# Designing a minibinder for a DUF4440 domain-containing protein from Roseobacteraceae

Target sequence: MRVFALLLALVFPLTAQAQTNDTSNPIIARMAALVDAYNAQDLQAIGAIYHPEAALFAPGEAAILGREAIMQHYADAIAAGATEVQFRTFDIRPSEIMAVEIGETVVQVSGTGVVTRYMHVWEVDGDQILLTRDMYHVLGTQ

Starting binder: SRYFLSKDDLREFFDKLIAFMTGDDEDDLDAILEYIDQFPGDQQFYLYELFQRFVRFFYGDDYFIILDPKGRRFFIR

Computed backbone of the complex, before any changes:
């Protein structure tokens, strides 16, 4: 009974808020492109999402600086069995030159779903939208 | 309006925010608050609102800021 009620409560808020990401929003479209590139294990496409001077901040680790080091981090994660990602964007704070995106992922790591919450800082430069700061923390597993 | 926040200003803001969020040094909170206080008018308000929203989203409703008319204060539970 308690487990069933907890599952219903968790499903209800999620289903009531957002079932799909709205990719007509250009920031959500860029996050979707990153997730698609990851799920295709396409390291070059992953790297193309990031600004050359980007930084990635994983929990408990030193900052990963630059596009090339970030691509290696993704390659290492894929080799360690992190092979499926789903995401949901919760909030975007846009400006003419920068946008902050907040959301969550579920990353499958050898059959265990790791839930993260992320902050993405996107730089907007004309038609180019590049990820310059990527910070996340782990909420738990499911 | 938001034109006064350059990319370099925002990068530094987010670097200080991330240091606060990922570190355990109490001076990191003072550093980001002092940084925000350098900005005038609507830019300062925007950065404080962004800071509060991000902290609340990551750490939940137990975090809040007590605001006064000219200077914002941040309290972490």
């Amino acid at each position: 009974m308690r487990v069933f009620a907890l599952l219903l409560a968790l499903v209800f808020p999620l289903t009531a808020q957002a079932q799909t990401n709205d990719t007509s929003n250009p920031i959500i479209a860029r996050m979707a492109a990153l997730v698609d590139a990851y799920n295709a294990q396409d390291l070059q496409a992953i790297g193309a999402i990031y600004h050359p001077e980007a930084a990635l901040f994983a929990p408990g680790e030193a900052a990963i600086l630059g596009r090339e080091a970030i691509m290696q981090h993704y390659a290492d994660a894929i080799a360690a069995g992190a092979t499926e990602v789903q995401f949901r964007t919760f909030d975007i704070r846009p400006s003419e030159i920068m946008a902050v995106e907040i959301g969550e992922t579920v990353v499958q790591v050898s059959g265990t779903g790791v839930v993260t919450r992320y902050m993405h800082v996107w730089e907007v430069d004309g038609d180019q939208i590049l990820l310059t700061r990527d910070m996340y923390h782990v909420l738990g597993t499911q | 309006s938001r034109y006064f926040l350059s990319k370099d200003d925002l990068r530094e803001f987010f670097d200080k925010l991330i240091a606060f969020m990922t570190g355990d040094d109490e001076d990191d909170l003072d550093a980001i608050l002092e940084y925000i206080d350098q900005f005038p008018g609507d830019q300062q308000f925007y950065l404080y609102e962004l800071f509060q929203r991000f902290v609340r989203f990551f750490y939940g409703d137990d975090y809040f800021i007590i605001l006064d008319p000219k200077g914002r204060r941040f309290f972490i539970r």

All structures and binding changes described here were computed, and none was measured in the lab.

## Helices 1 and 3 against the target's strands

The first design, Y3K/I18E, was predicted to bind worse than the starting binder, which remained the reference. Binder Y3, in a loop, had no stable contact, while I18 in helix 1 rested against target F57, M119 and M135. The variant could not be placed reliably. A carboxylate beside those nonpolar residues was a plausible cause, though Y3K may have contributed.

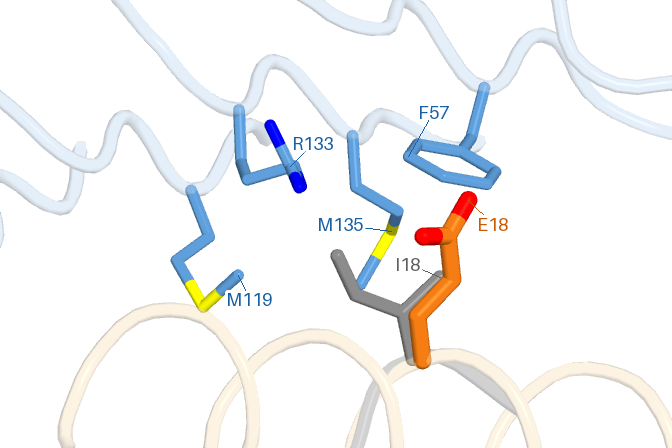
I18E, overlaid on the earlier pose near target F57, M119 and M135, with the old side chain gray, the new one orange and target residues blue. Here and below, any dashes link polar atoms that lie close in one sampled model; the discussion ignores those that don't recur across predictions.

With T22V/R53Y, predicted binding was stronger, and this became the reference. Binder V22 kept the threonine's contact with target M135. In helix 3, binder R53 had formed a salt bridge with target D91 but lay against the equally positive R93. Tyrosine hydrogen-bonded to D91 and leaned on target R93 and I102, possibly relieving that repulsion. Binder R11 also left the vicinity of target R133 and lost its salt bridge to target E53.

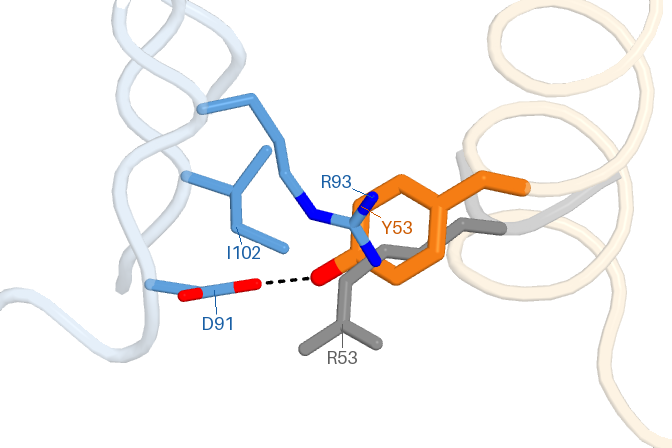
R53Y beside target D91, R93 and I102.

D15P/F57Y ranked far lower, with no dependable binding mode. Binder D15 had paired with target R133, and binder F57 had sat against target F90, I102 and R117. Proline removed the charge and probably distorted helix 1, but its effect could not be separated from the tyrosine's.

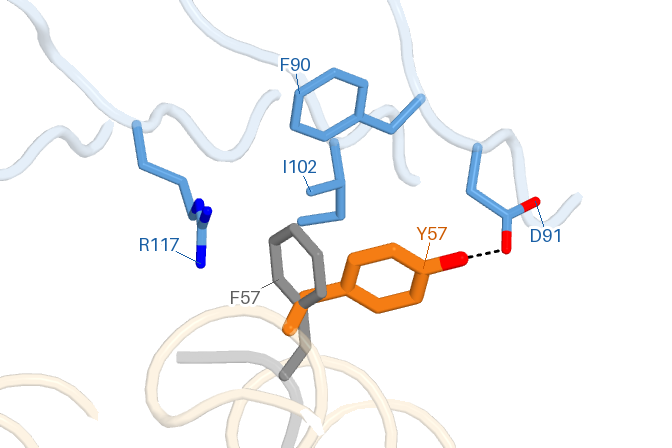
F57Y among target F90, D91, I102 and R117.

Predicted binding was also much weaker for F14Y/L17K, and the model found no convincing complex. In helix 1, binder F14 had nestled against target M98, V100 and V121, and L17 against target M119. A hydroxyl and a charged amine would both be costly to bury on such a greasy surface.

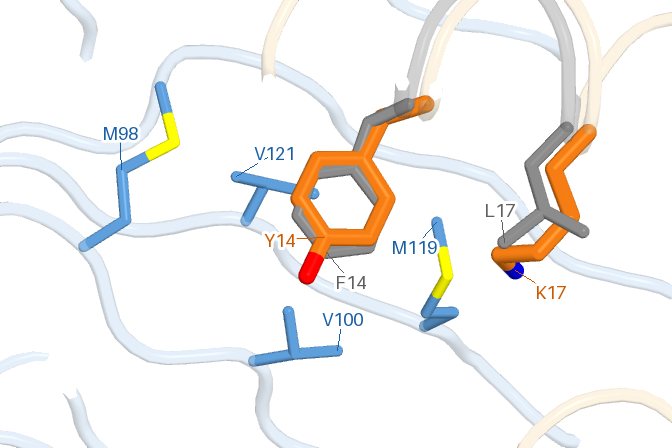
F14Y and L17K facing target M98, V100, M119 and V121.

## The surface around target D91 and R93

The modelled interface improved with Q43V/F57R, which became the reference. Binder position 43 made no lasting contact either way. At binder position 57, arginine traded the ring's contacts with target F90, I102 and R117 for a salt bridge to D91. Binder L50 and F54 now met target R93, and R11 regained target E53, although binder Y53 and F54 lost I102 and L17 lost M119. The new charge pair was the likeliest source of the gain.

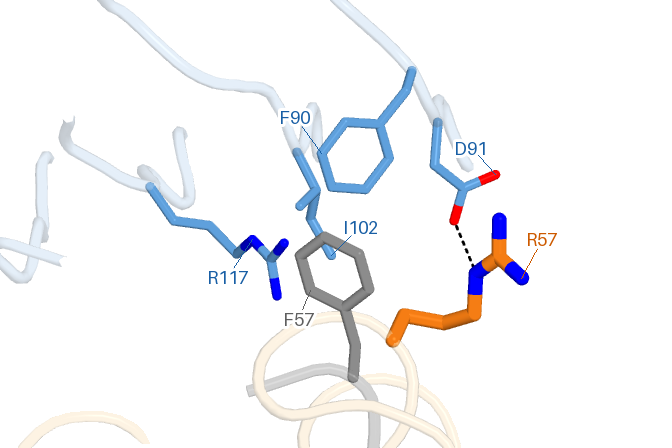
F57R near target F90, D91, I102 and R117.

R11H/L50Y/Y53D reduced predicted binding. Binder R11 had hydrogen-bonded to target H51 and formed salt bridges with target E53 and E123; histidine managed only a hydrogen bond to E123 and contact with M98. Binder Y50 added target V100 to its R93 contact. Binder D53 paired with R93 but gave up the bond to D91, and binder R57 ended up near the like-charged R93. The new interactions apparently did not repay those lost.

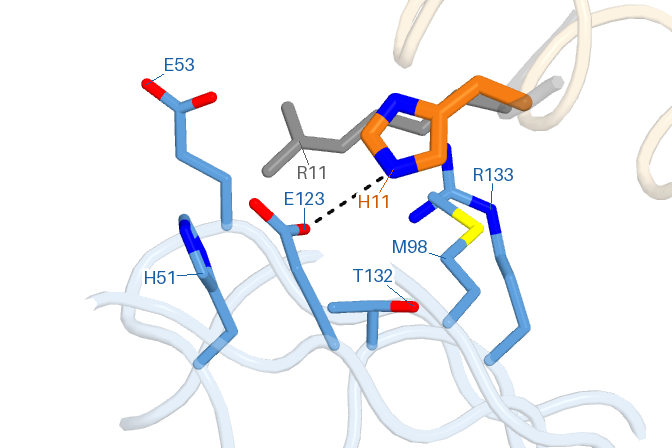
R11H with target H51, E53, M98, E123 and R133.

## The patch around target M119, M135 and H137

L5M/M21I/F58I was predicted to bind much worse, and its position on the target was uncertain. Binder L5 had only grazed target I97, but M21 had covered target M119 and M135. Binder F58, in helix 3, had spread across target R117, Y118, M119, M135 and H137, with a backbone hydrogen bond to R117. Two branched isoleucines may have fitted this shared patch poorly.

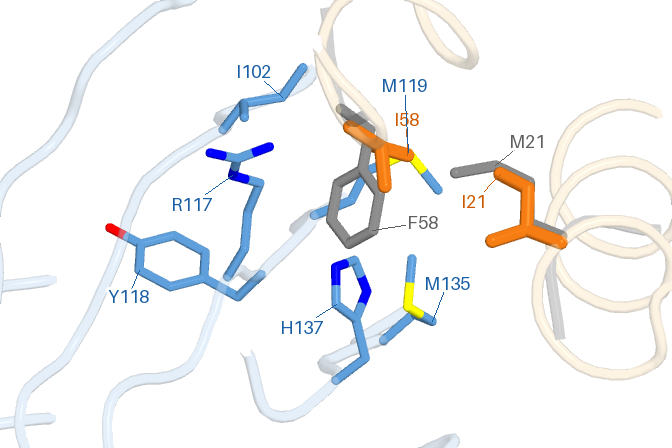
F58I and M21I beside target R117, Y118, M119, M135 and H137.

F14V/F58E/Y59L likewise ranked far lower and gave no trustworthy pose. It removed the binder rings that had met target M98, V100 and V121 (F14), the M119/M135 patch (F58) and H137 (Y59). Lost nonpolar surface and a charge facing methionines were reasonable explanations, though no single substitution could be blamed.

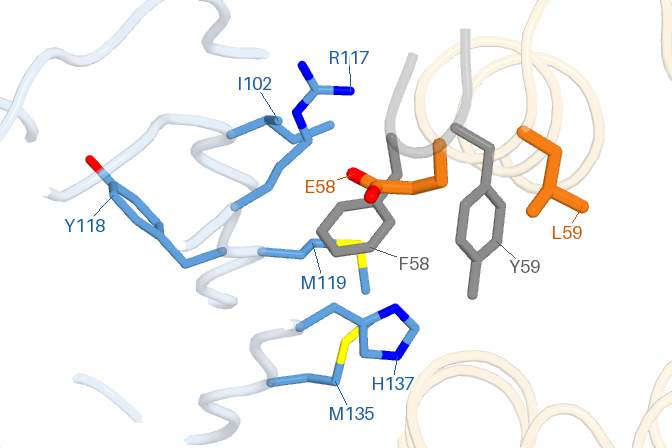
F58E and Y59L, overlaid on the earlier pose near target R117, M119, M135 and H137.

For E49R/F58I, the modelled interface deteriorated. Binder E49 had formed a salt bridge with target R93, whereas arginine found no partner. Binder I58 kept target M119, M135 and H137, added I102 and shifted its backbone hydrogen bond to H137, but lost R117 and Y118. Binder F54 and R57 also reached I102. Isoleucine could therefore be accommodated, so F58I alone seemed unlikely to explain the earlier collapse with L5M/M21I.

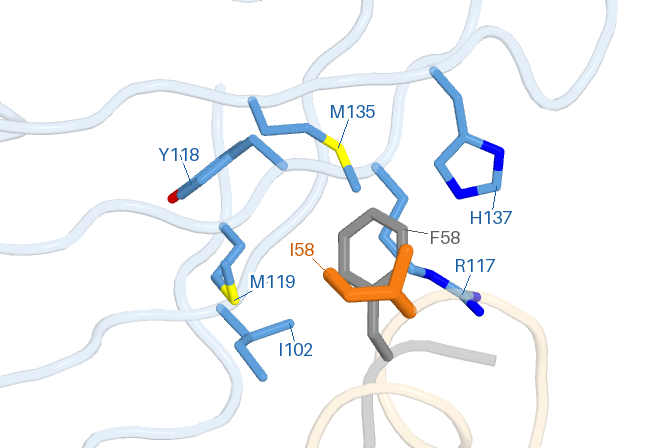
F58I against target I102, R117, Y118, M119, M135 and H137.

## The flanks near target E123 and D91

Predicted binding fell sharply with K7Y/R57L, and no reliable complex emerged. Binder K7, in helix 1, had lain against target E123, and binder R57 had paired with target D91. The design thus removed a positive charge from beside each acidic residue.

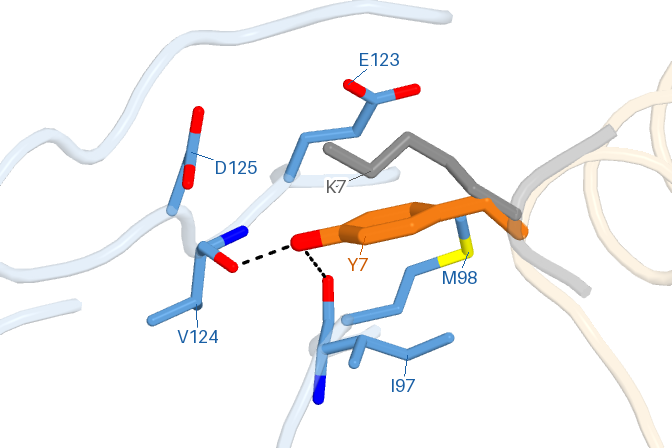
K7Y near target I97, M98, E123 and V124.

K7E/Y46A was predicted to bind far worse too, again without a credible pose. Glutamate at binder position 7 would have faced target E123, inviting repulsion. Binder Y46 had only brushed target R93, but alanine there might have weakened the binder's own fold.

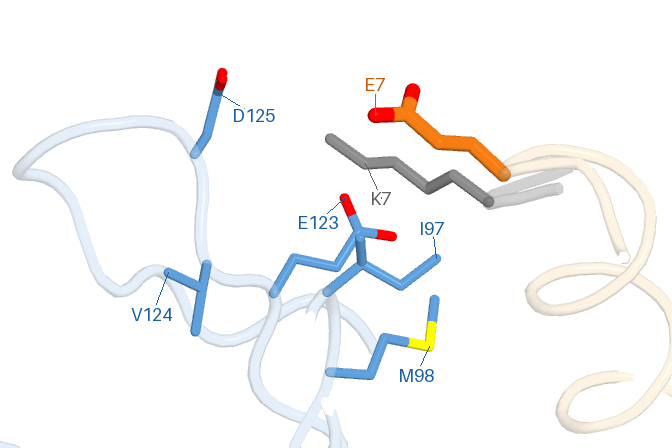
K7E, overlaid on the earlier pose near target I97, E123 and D125.

S6G/R57H ranked lower. Binder loop position 6 skimmed target I97 with either residue. Binder H57 touched target I102 and made a backbone hydrogen bond to R117, while F58 lost its own. Other nonpolar contacts with target I102 and M119 appeared, but they seemingly could not replace the salt bridge to D91.

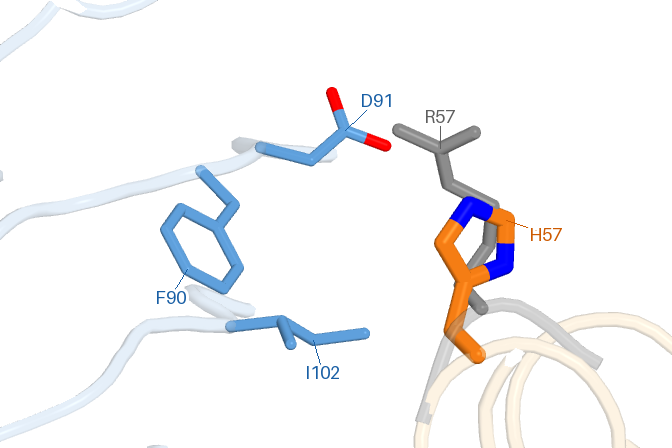
R57H beside target F90, D91 and I102.

With Y53F/F54R, predicted binding was weaker. Binder F53 touched target D91 but lacked the hydroxyl to bond with it, and no longer met R93. Binder F54 had contacted target R93, V100 and M119; arginine kept V100 and paired with D91, but lost M119 and brought its charge close to R93. A salt bridge to D91 was evidently not enough by itself.

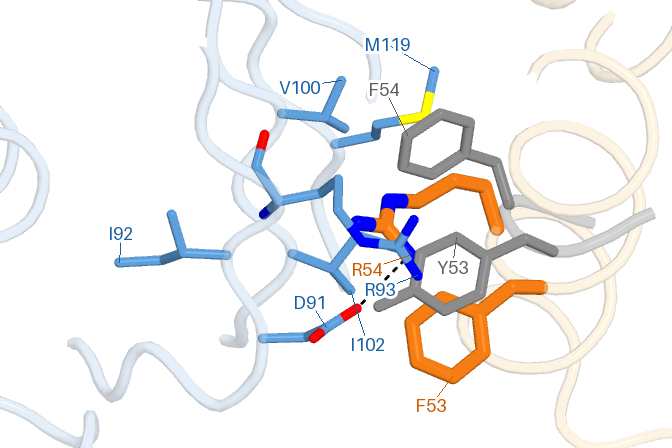
F54R and Y53F among target D91, R93, V100 and M119.

K7Y/R57Y also reduced predicted binding. Binder Y7 lay against target I97 and E123 and hydrogen-bonded to the V124 backbone. Binder Y57, like the histidine before it, met target I102 and bonded through its backbone to R117, but lost D91. Since this design shared K7Y with K7Y/R57L, its milder decline suggested that tyrosine suited position 57 better than leucine.

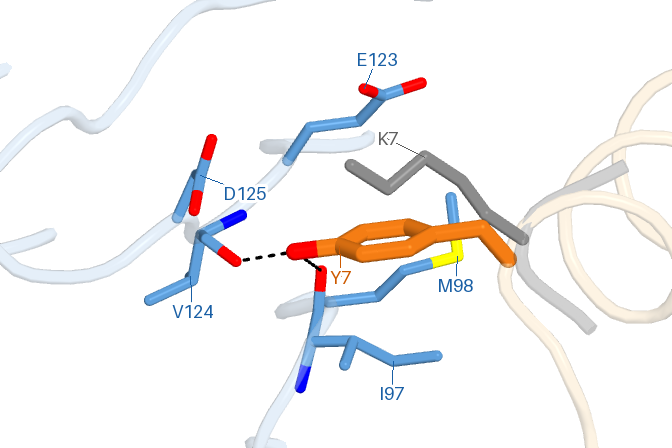
K7Y with target I97, M98, E123 and V124.

## Helix 1 near target R133 and E123

I18G/D42E/F45R was predicted to bind far better and became the reference. Binder positions 42 and 45, in helix 3, had no persistent target contact before or after. Binder I18 had pressed against target F57, M119, R133 and M135, whereas glycine only grazed F57 and M135. Meanwhile binder R11 and F14 gained contact with target R133, and F14 with M119. Removing bulk may have let helix 1 settle closer, an opportunity the earlier glutamate would not have offered. The other two substitutions could also have helped indirectly.

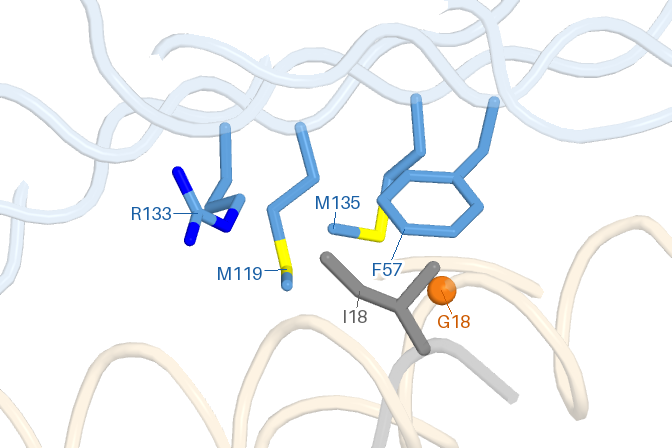
I18G facing target F57, M119, R133 and M135.

K7R/Y59R left predicted binding essentially unchanged and was not kept. Binder R7 formed a salt bridge with target E123, touched I97 and hydrogen-bonded to the V124 backbone. However, binder R59 barely reached target R117 and H137, where tyrosine had rested on H137, and binder M21 lost target M119. The gains and losses may have cancelled.

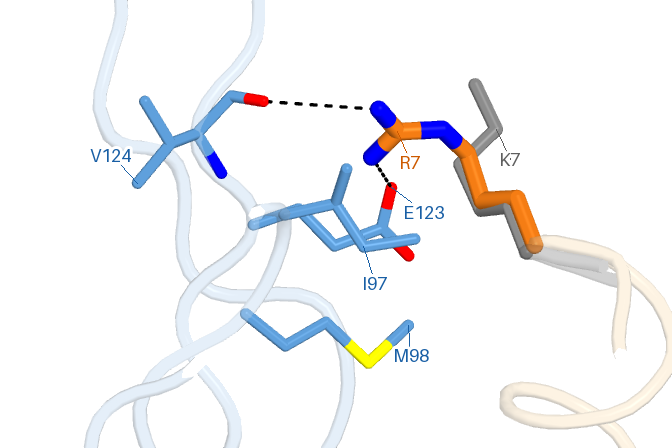
K7R beside target I97, M98, E123 and V124.

## The interface as a whole

The best design carried I18G/T22V/D42E/Q43V/F45R/R53Y/F57R. It was predicted to bind far better than the starting binder, with a confidently modelled interface.

Final binder: SRYFLSKDDLREFFDKLGAFMVGDDEDDLDAILEYIDQFPGEVQRYLYELFQYFVRRFYGDDYFIILDPKGRRFFIR

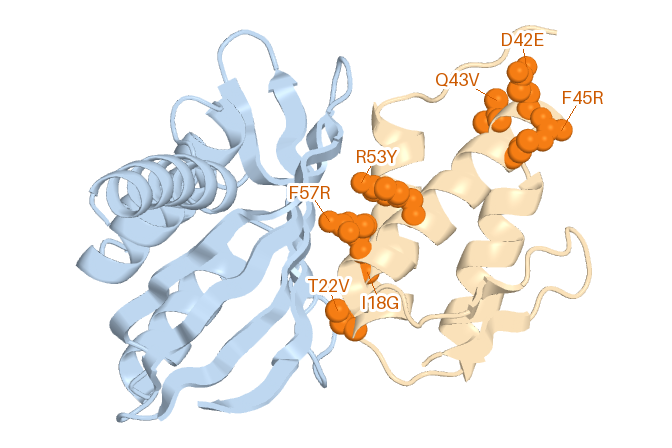
The final complex, with the target pale blue, the binder pale orange and side chains that differ from the start as orange spheres.

The predictions favored a nonpolar center: binder F14, F54 and F58, supported by L10, L17 and M21, covering target M98, V100, M119, V121 and M135. Binder V22 met target F57 and A58, and Y59 met target H137. The best design had glycine at binder position 18, suggesting that little bulk was needed there.

Around that center, the predictions favored matched polar groups. Binder R57 and the Y53 hydroxyl engaged target D91, binder R11 reached target H51, E53 and E123, and binder D15 paired with target R133. Lysine, or possibly arginine, suited binder position 7 beside target E123.

Because every substitution came with others, the cautions applied to combinations. Designs ranked lower when they put charge into the nonpolar center, replaced binder F14, F54 or F58, introduced proline into helix 1, placed an acid beside target E123, or gave up binder R11 or R57.